# Substitutions in a nanobody designed against a gamma-glutamylcyclotransferase family protein

The target is a gamma-glutamylcyclotransferase family protein from Arcobacteraceae.

Target sequence: MKYYLFVYGSMKKDFINHNRLINEKFIGNAISKNKYNMYPDSLYLFPYAIENEKIHHLKGELYILENSNIKDIDLFEGVPDFYYRKLIPVICNEVEINAYIYFRAFNNPNSFENQLQIDYWKKDFENFGVKLGEIFNIIKR

Starting nanobody, numbered sequentially: DVQLQASGGGSVQAGGSLRLSCVASQNIVFDYLMGWYRQVPGSQRERVALIKHDSINYAGSVEGRFTISRDNAKNSIYLQMNNLKPEDSAVYYCRATDSGDYWGQGTQVTVSS

The two are predicted to dock like this:
């Protein structure tokens, strides 16, 4: 029961939700074989990928889920109403591997002032989002 | 361990308004995927509205009539329902998901023609 998971956002190593993958096997950095698009959330706390916008090869990380049930990650991602999971080809270590990705089920309706299209979720984006959350007293752990 | 308390249901004539409230037992309404679902007897629960951070989604049948909102200080989400129709009659549930899947007990909305 092994799943390949391609993560491009907050579950990446050293990002805020990486704890979901801490016991899973990191394979390597990866890039999507096909083109999609990605936007930051308006508060820069996470990005989301859009399947139907064929703009960028997305950059991310590839994992094998050895200890987690993929359905637990589905629950965290709000499948099927918030995100949906799809098998896509990714390139990792020069090899094509079919891996699951989470695509947003809809565009963020509150992101009209944020039209930044990205292919890579940077730590600087998340650091900015965390600072905003602390200033507005929205993020408490 | 998360508990959700939904309230604000009732009976109203078609064209009327109601406001539903859902209070969470923990400070989760910003970080968790929060939402409203509804169910008529004999049918599956259907999505009405979702909110997480600043992302909001509505079912097509309610868009423009219903508004989901959040008050972080009160650990609450709300559903403002305007221009209600008889087909909006259902039990409305609030839901929170993250590592677990939590549901409130529901509140009845009845819209008479």
């Amino acid at each position: 029961m092994k799943y390949y998971l391609f993560v491009y956002g907050s579950m990446k190593k050293d990002f805020i939700n990486h704890n979901r993958l801490i016991n899973e096997k990191f394979i390597g950095n990866a890039i999507s074989k096909n083109k999609y698009n990605m936007y930051p959330d308006s508060l820069y706390l996470f990005p989301y990928a859009i399947e139907n916008e064929k703009i960028h090869h997305l950059k991310g990380e590839l994992y094998i889920l050895e200890n987690s049930n993929i359905k637990d990650i589905d629950l965290f991602e709000g499948v099927p109403d918030f995100y949906y999971r799809k098998l896509i080809p990714v390139i990792c270590n020069e090899v094509e591997i079919n891996a699951y990705i989470y695509f947003r089920a809809f565009n963020n309706p509150n992101s009209f002032e944020n039209q930044l299209q990205i292919d890579y979720w940077k730590k600087d984006f998340e650091n900015f989002g965390v600072k905003l959350g602390e200033i507005f007293n929205i993020i408490k752990r | 361990d998360v508990q959700l308390q939904a309230s604000g249901g009732g009976s109203v004539q078609a064209g009327g308004s109601l406001r539903l409230s859902c209070v969470a037992s923990q400070n989760i309404v910003f970080d968790y995927l929060m939402g409203w679902y509804r169910q008529v007897p004999g049918s599956q629960r259907e999505r009405v509205a979702l909110i997480k951070h600043d992302s909001i989604n509505y079912a097509g049948s309610v868009e423009g009539r219903f508004t989901i909102s959040r008050d972080n200080a009160k650990n609450s989400i709300y559903l403002q329902m305007n221009n209600l129709k008889p087909e909006d009659s259902a039990v409305y549930y609030c839901r929170a998901t993250d590592s677990g899947d939590y549901w409130g007990q529901g509140t009845q909305v009845t819209v008479s023609s």

All structures and changes in binding are computed predictions, not measurements.

## Step 1: L50I

The starting nanobody is the first template, and its CDR2 residue Leu50 rests against target Asp81. The binder bearing L50I is predicted to stick better and becomes the template. Ile50 keeps Asp81 and adds target Phe82 and Phe106, suggesting that its branched shape fits this aromatic surface more closely.

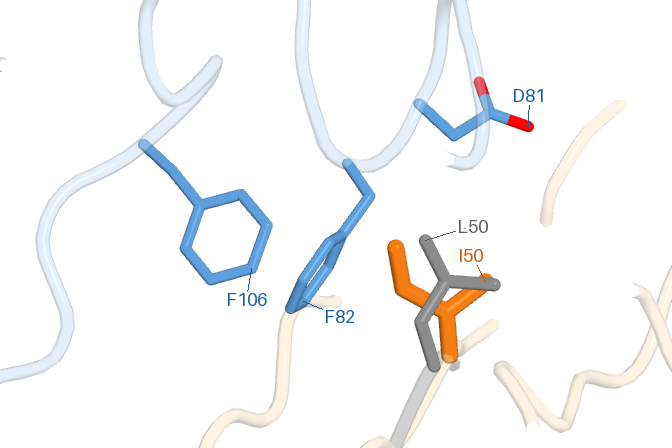
L50I, with the old side chain gray, the new one orange and target Asp81, Phe82 and Phe106 blue. In every panel, a dashed line is a polar contact in that particular model; the discussion ignores those that don't recur across predictions.

## Step 2: S55L+D101F

Binder Ser55 hydrogen-bonds to target Arg104 and contacts Phe82, Phe106 and Asn108, while Asp101 in CDR3 lies against target Leu75. According to the structural model, S55L+D101F sharply decreases binding. No reliable complex emerges, so the cause is uncertain, although leucine cannot make serine's side-chain hydrogen bond.

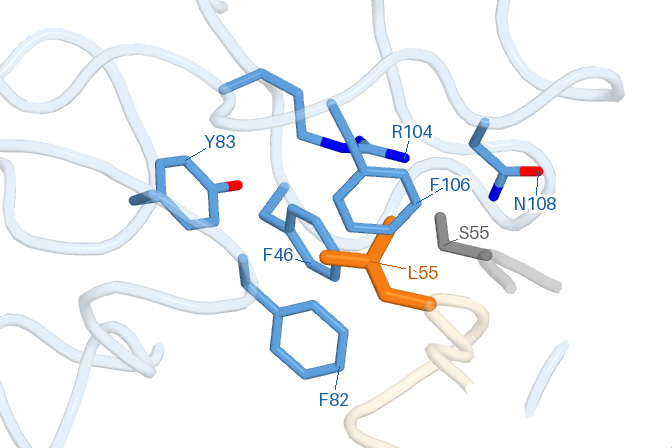
S55L near target Phe82, Arg104, Phe106 and Asn108.

## Step 3: F30Y+G100S

Phe30 in CDR1 contacts target Leu43 and Ile138, and binder Gly100 grazes target Leu75. The F30Y+G100S variant is computed to be a weaker binder than the template. Both positions keep their partners, so the contacts do not explain the decline.

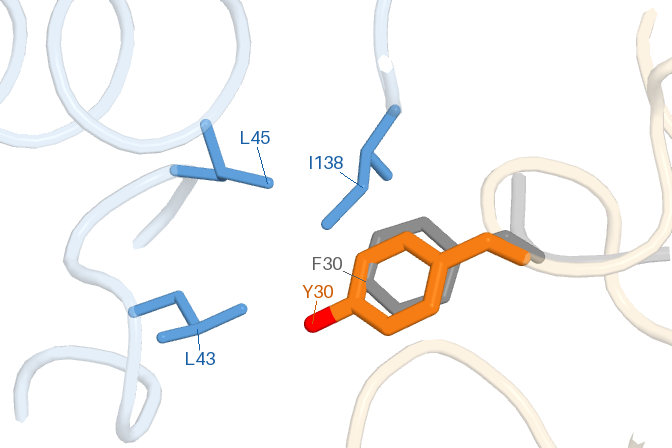
F30Y beside target Leu43, Leu45 and Ile138.

## Step 4: I50N+D98I

Binder Ile50 meets target Asp81, Phe82 and Phe106. Asp98 in CDR3 forms a salt bridge with target Arg20 and a backbone hydrogen bond with Phe76. For predicted binding, I50N+D98I is strongly detrimental. The binder cannot be placed with confidence, perhaps because it gives up both a nonpolar contact and a charge pair.

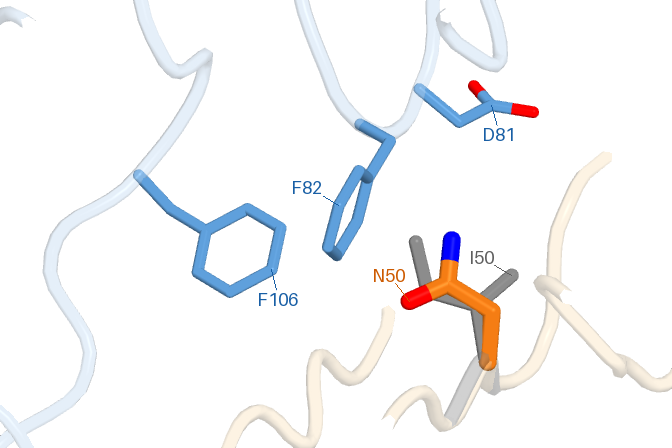
I50N laid onto the template's pose, with target Asp81, Phe82 and Phe106.

## Step 5: L33I

Leu33 in CDR1 sits against target Gly78 and Phe82. The binder bearing L33I is predicted to stick far worse than the template. Ile33 keeps Phe82 but trades Gly78 for Glu77. Binder Asn57 gains hydrogen bonds, while Ser55 loses target Arg104 and Phe106, and Asp54 loses target Asn108. The cost may lie in disturbing this template's CDR2 arrangement.

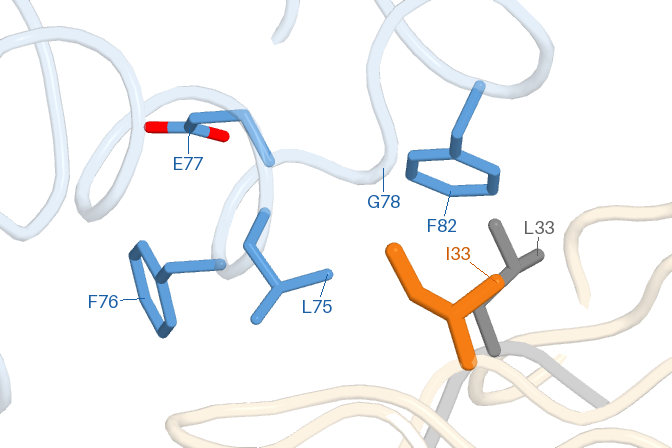
L33I near target Glu77, Gly78 and Phe82.

## Step 6: S55E+N57F

Binder Ser55 hydrogen-bonds to target Arg104, and Asn57 lies against target Phe106. In the model, S55E+N57F greatly decreases binding. Phe57 retains Phe106, and Glu55 forms a salt bridge with Arg104 but also approaches target Asp41. Repulsion between the two acids may outweigh the new charge pair.

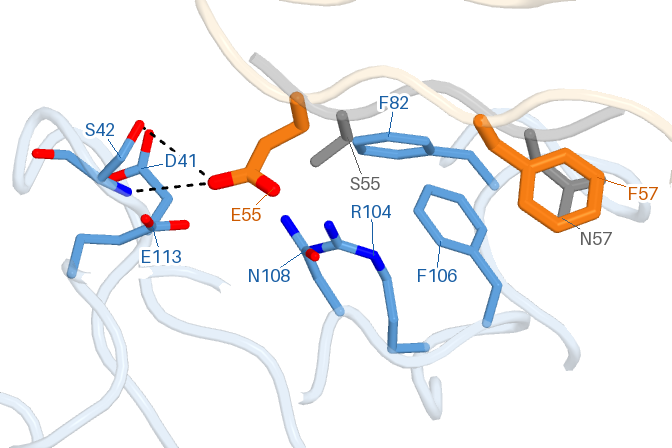
S55E+N57F with target Asp41, Phe82, Arg104 and Phe106.

## Step 7: T97I+D98W

Binder Thr97 contacts target Leu75, and Asp98 pairs with target Arg20. The T97I+D98W variant is predicted to be a much weaker binder. Its placement is unreliable, with added bulk and the loss of the acidic side chain both plausible causes.

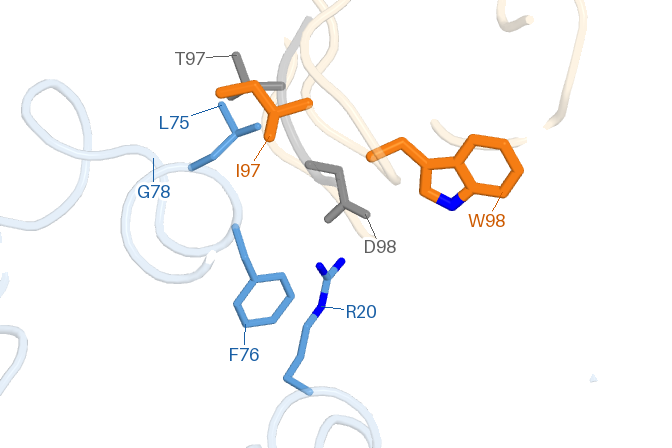
T97I+D98W near target Arg20, Leu75 and Phe76.

## Step 8: F30I+I50N

Binder Phe30 touches target Leu43 and Ile138, while Ile50 touches target Asp81, Phe82 and Phe106. As far as modelled binding goes, F30I+I50N is highly detrimental. Neither variant containing Asn50 yields a trustworthy complex, which is consistent with a nonpolar preference there, though neither isolates it.

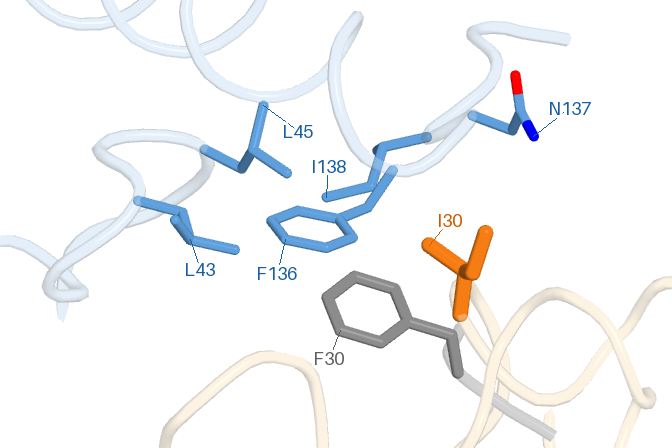
F30I beside target Leu43, Leu45 and Ile138.

## Step 9: I56T

Binder Ile56 only brushes target Phe106 and Asn108. The binder bearing I56T is expected to stick about as well as the template, which is retained. Thr56 makes the same marginal contacts, so this side chain probably contributes little.

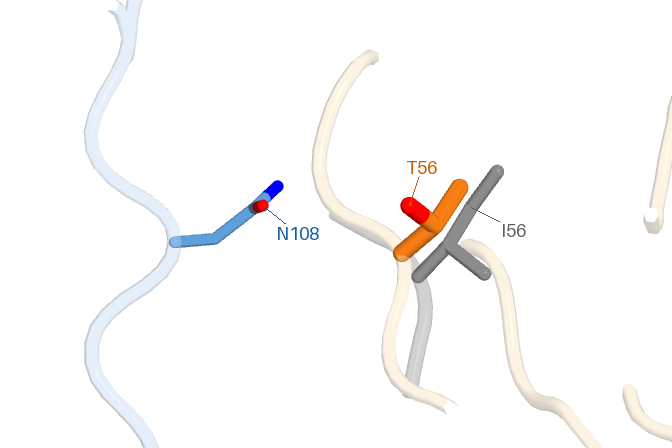
I56T near target Asn108.

## Step 10: L33I+S99N

Binder Leu33 contacts target Gly78 and Phe82, and Ser99 hydrogen-bonds to target Arg20. The model indicates that L33I+S99N greatly decreases binding. Asn99 preserves the Arg20 bond, while Ile33 again shifts toward target Glu77 and the same CDR2 contacts disappear. L33I alone appears sufficient to account for the drop.

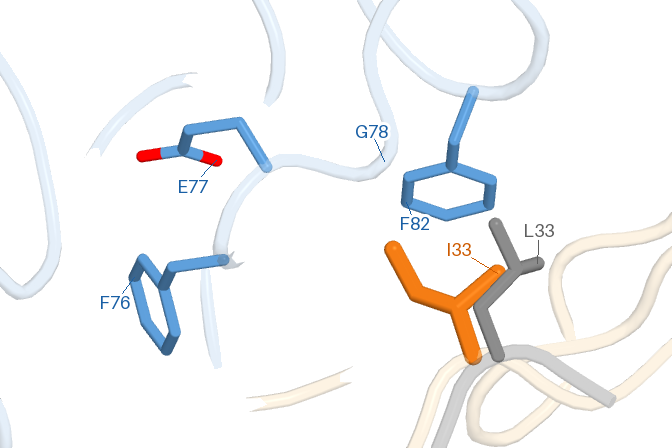
L33I with target Phe76, Glu77, Gly78 and Phe82.

## Step 11: N57L+D98R

Binder Asn57 rests on target Phe106, and Asp98 engages target Arg20 and Phe76. The N57L+D98R variant is computed to be by far the weaker binder. Leu57 keeps Phe106 and Arg98 keeps the backbone bond to Phe76, but the salt bridge is gone. A positive charge near Arg20 is a likely contributor.

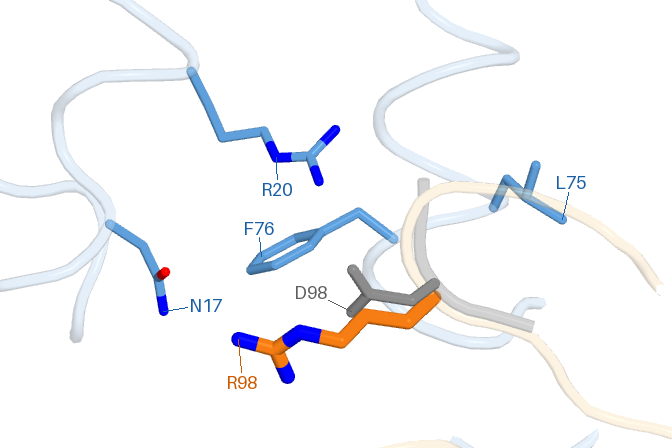
D98R near target Arg20, Leu75 and Phe76.

## Step 12: H53G+D54G

In CDR2, His53 contacts target Leu45 and Phe46, while Asp54 hydrogen-bonds to target Ser42 and, through its backbone, Asn108. For predicted binding, H53G+D54G is beneficial, and this variant becomes the template.

Gly53 makes only light contact, but the backbone of Gly54 and both the backbone and side chain of Ser55 now hydrogen-bond to target Asp41. Ser55 releases target Arg104 and Phe106. The flexible glycine pair probably lets the loop settle around the Asp41 carboxylate.

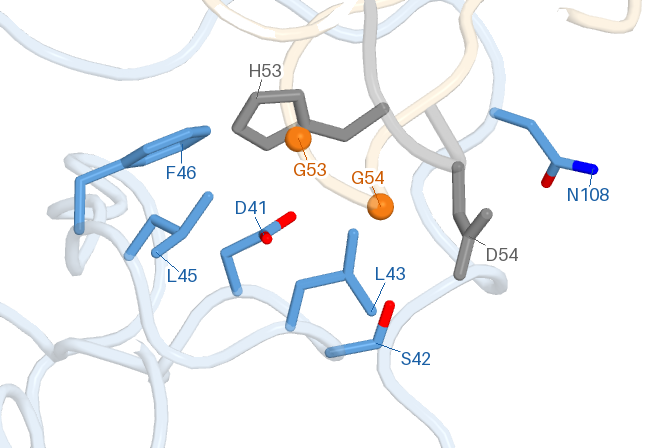
H53G+D54G with target Asp41, Ser42, Leu43, Leu45 and Phe46.

## Step 13: L33I+N57S

Binder Leu33 contacts target Gly78 and Phe82, and Asn57 now hydrogen-bonds to target Arg104 and the backbones of Asp81 and Ala105. The binder bearing L33I+N57S is predicted to stick about as well as the template, which stays in place. Ser57 bonds to target Asn107, and Ile33 again reaches Glu77. The earlier L33I penalty thus seems to depend on context, with the glycines or Ser57 possibly offsetting it.

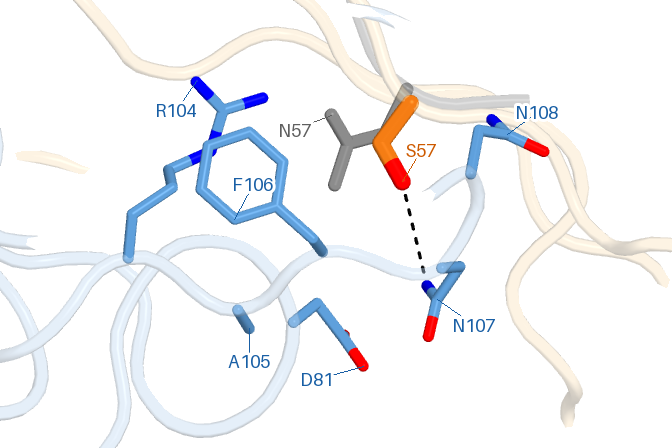
N57S near target Asp81, Arg104, Ala105 and Asn107.

## Step 14: S55Y+T97S

Binder Ser55 hydrogen-bonds to target Asp41 and touches Phe82, while Thr97 contacts target Leu75. According to the model, S55Y+T97S sharply decreases binding. Tyr55 lies against Phe82 and Arg104 without bonding to Asp41, and Ser97 only skims Leu75. Binder Ile50 also loses Phe82, suggesting that the ring crowds its neighbors.

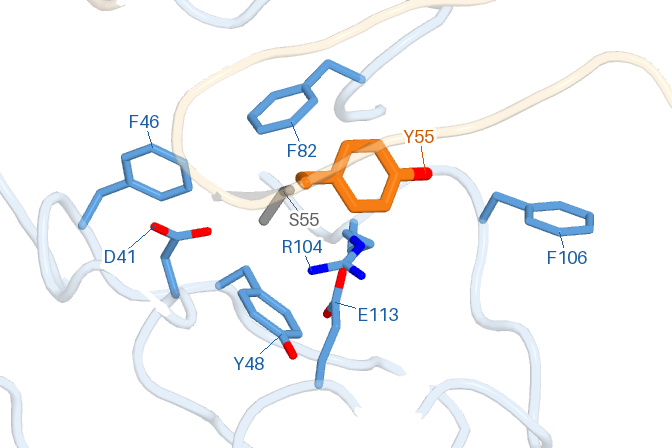
S55Y with target Asp41, Phe82 and Arg104.

## Step 15: L33F+G53L

Binder Leu33 meets target Gly78 and Phe82, and Gly53 lightly touches target Asp41, Leu43 and Phe46. The L33F+G53L variant is modelled as a much weaker binder. Phe33 keeps both partners and Leu53 reaches target Leu45 and Phe46, but binder Lys52 loses Phe46. The added bulk may keep CDR2 from seating closely.

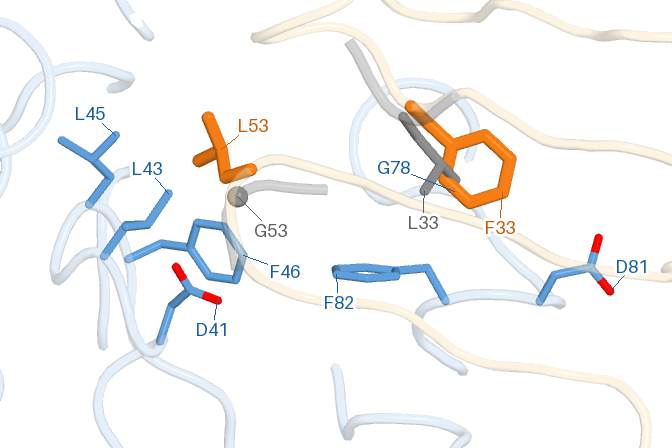
L33F+G53L near target Leu45, Phe46, Gly78 and Phe82.

## Step 16: G54L+S55D

Binder Gly54 and Ser55 both hydrogen-bond to target Asp41. As far as computed binding goes, G54L+S55D is detrimental. The binder shifts, with Leu54 against target Ser42 and Leu43, and Asp55 forming a salt bridge with target Arg104. These gains apparently fail to replace the lost Asp41 bonds.

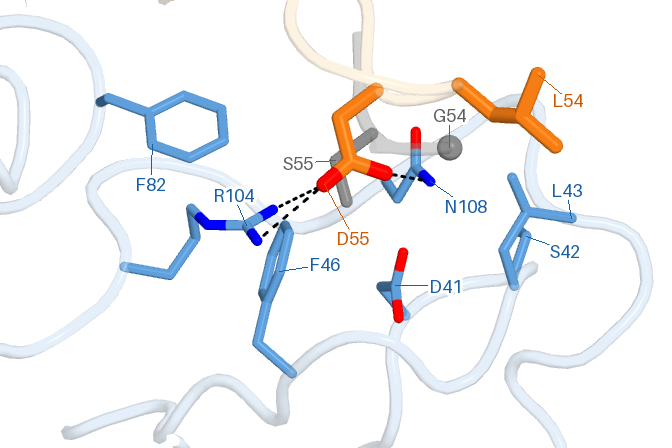
G54L+S55D with target Asp41, Ser42, Leu43 and Arg104.

## Step 17: I56T+N57S

Binder Ile56 grazes target Arg104, while Asn57 hydrogen-bonds to target Asp81, Arg104 and Ala105. The binder bearing I56T+N57S is predicted to stick better and becomes the template. Thr56 brushes target Phe106, Ser57 lies against it, and Ser55 regains Arg104 while still holding Asp41. The smaller side chains may allow this bridging, but neither substitution is tested alone on this template.

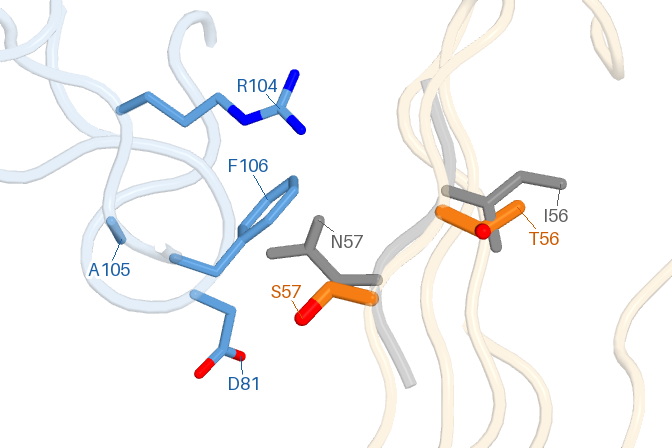
I56T+N57S near target Asp81, Arg104, Ala105 and Phe106.

## Step 18: F30G

Binder Phe30 lies against target Leu43 and Ile138. According to the structural model, F30G decreases binding. Gly30 gains a backbone hydrogen bond with Ile138, which probably cannot compensate for the ring's lost hydrophobic contact.

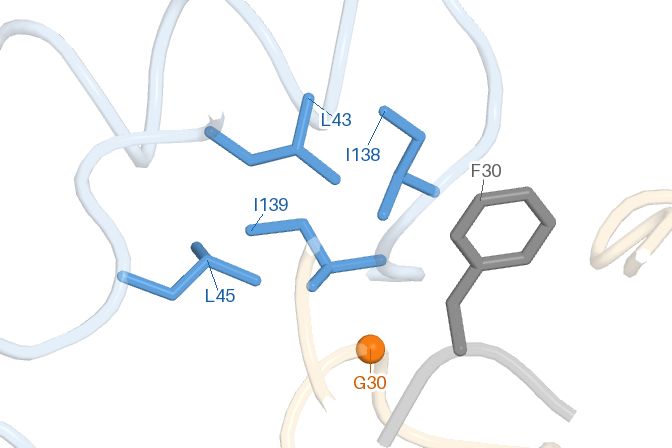
F30G beside target Leu43, Leu45 and Ile138.

## Final design

The best design overall carries L50I+H53G+D54G+I56T+N57S. It is predicted to bind far better than the starting nanobody, and its interface is modelled with confidence.

Final sequence: DVQLQASGGGSVQAGGSLRLSCVASQNIVFDYLMGWYRQVPGSQRERVAIIKGGSTSYAGSVEGRFTISRDNAKNSIYLQMNNLKPEDSAVYYCRATDSGDYWGQGTQVTVSS

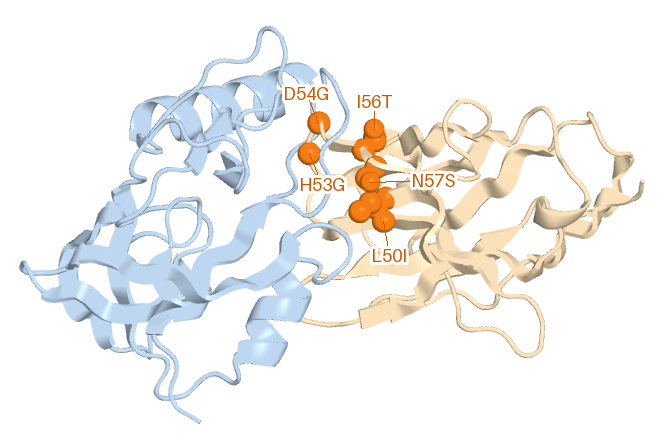
The final complex, with the target pale blue, the binder pale orange and side chains differing from the start as orange spheres.

## What the target wants from a binder

The predictions favor hydrophobic side chains at three binder positions: Phe30 against target Leu43 and Ile138, Leu33 against Gly78 and Phe82, and Ile50 against Asp81 and Phe82. They also favor a compact CDR2. Gly53 and Gly54 appear to let the loop approach target Asp41, Ser55 bridges Asp41 and Arg104, and Thr56 and Ser57 sit beside Phe106.

Complementary polar groups complete the modelled interface. Binder Asp98 pairs with target Arg20, while Arg95 and Tyr37, neither of which is varied, engage target Asp81. Binder Thr97 and Asp101 cover target Leu75.

The predictions argue against removing the ring at position 30, placing asparagine at 50, adding bulk at 53 to 55, putting an acid at 55, or giving up the negative charge at 98. Most of these cautions come from paired substitutions, so the individual contributions remain uncertain.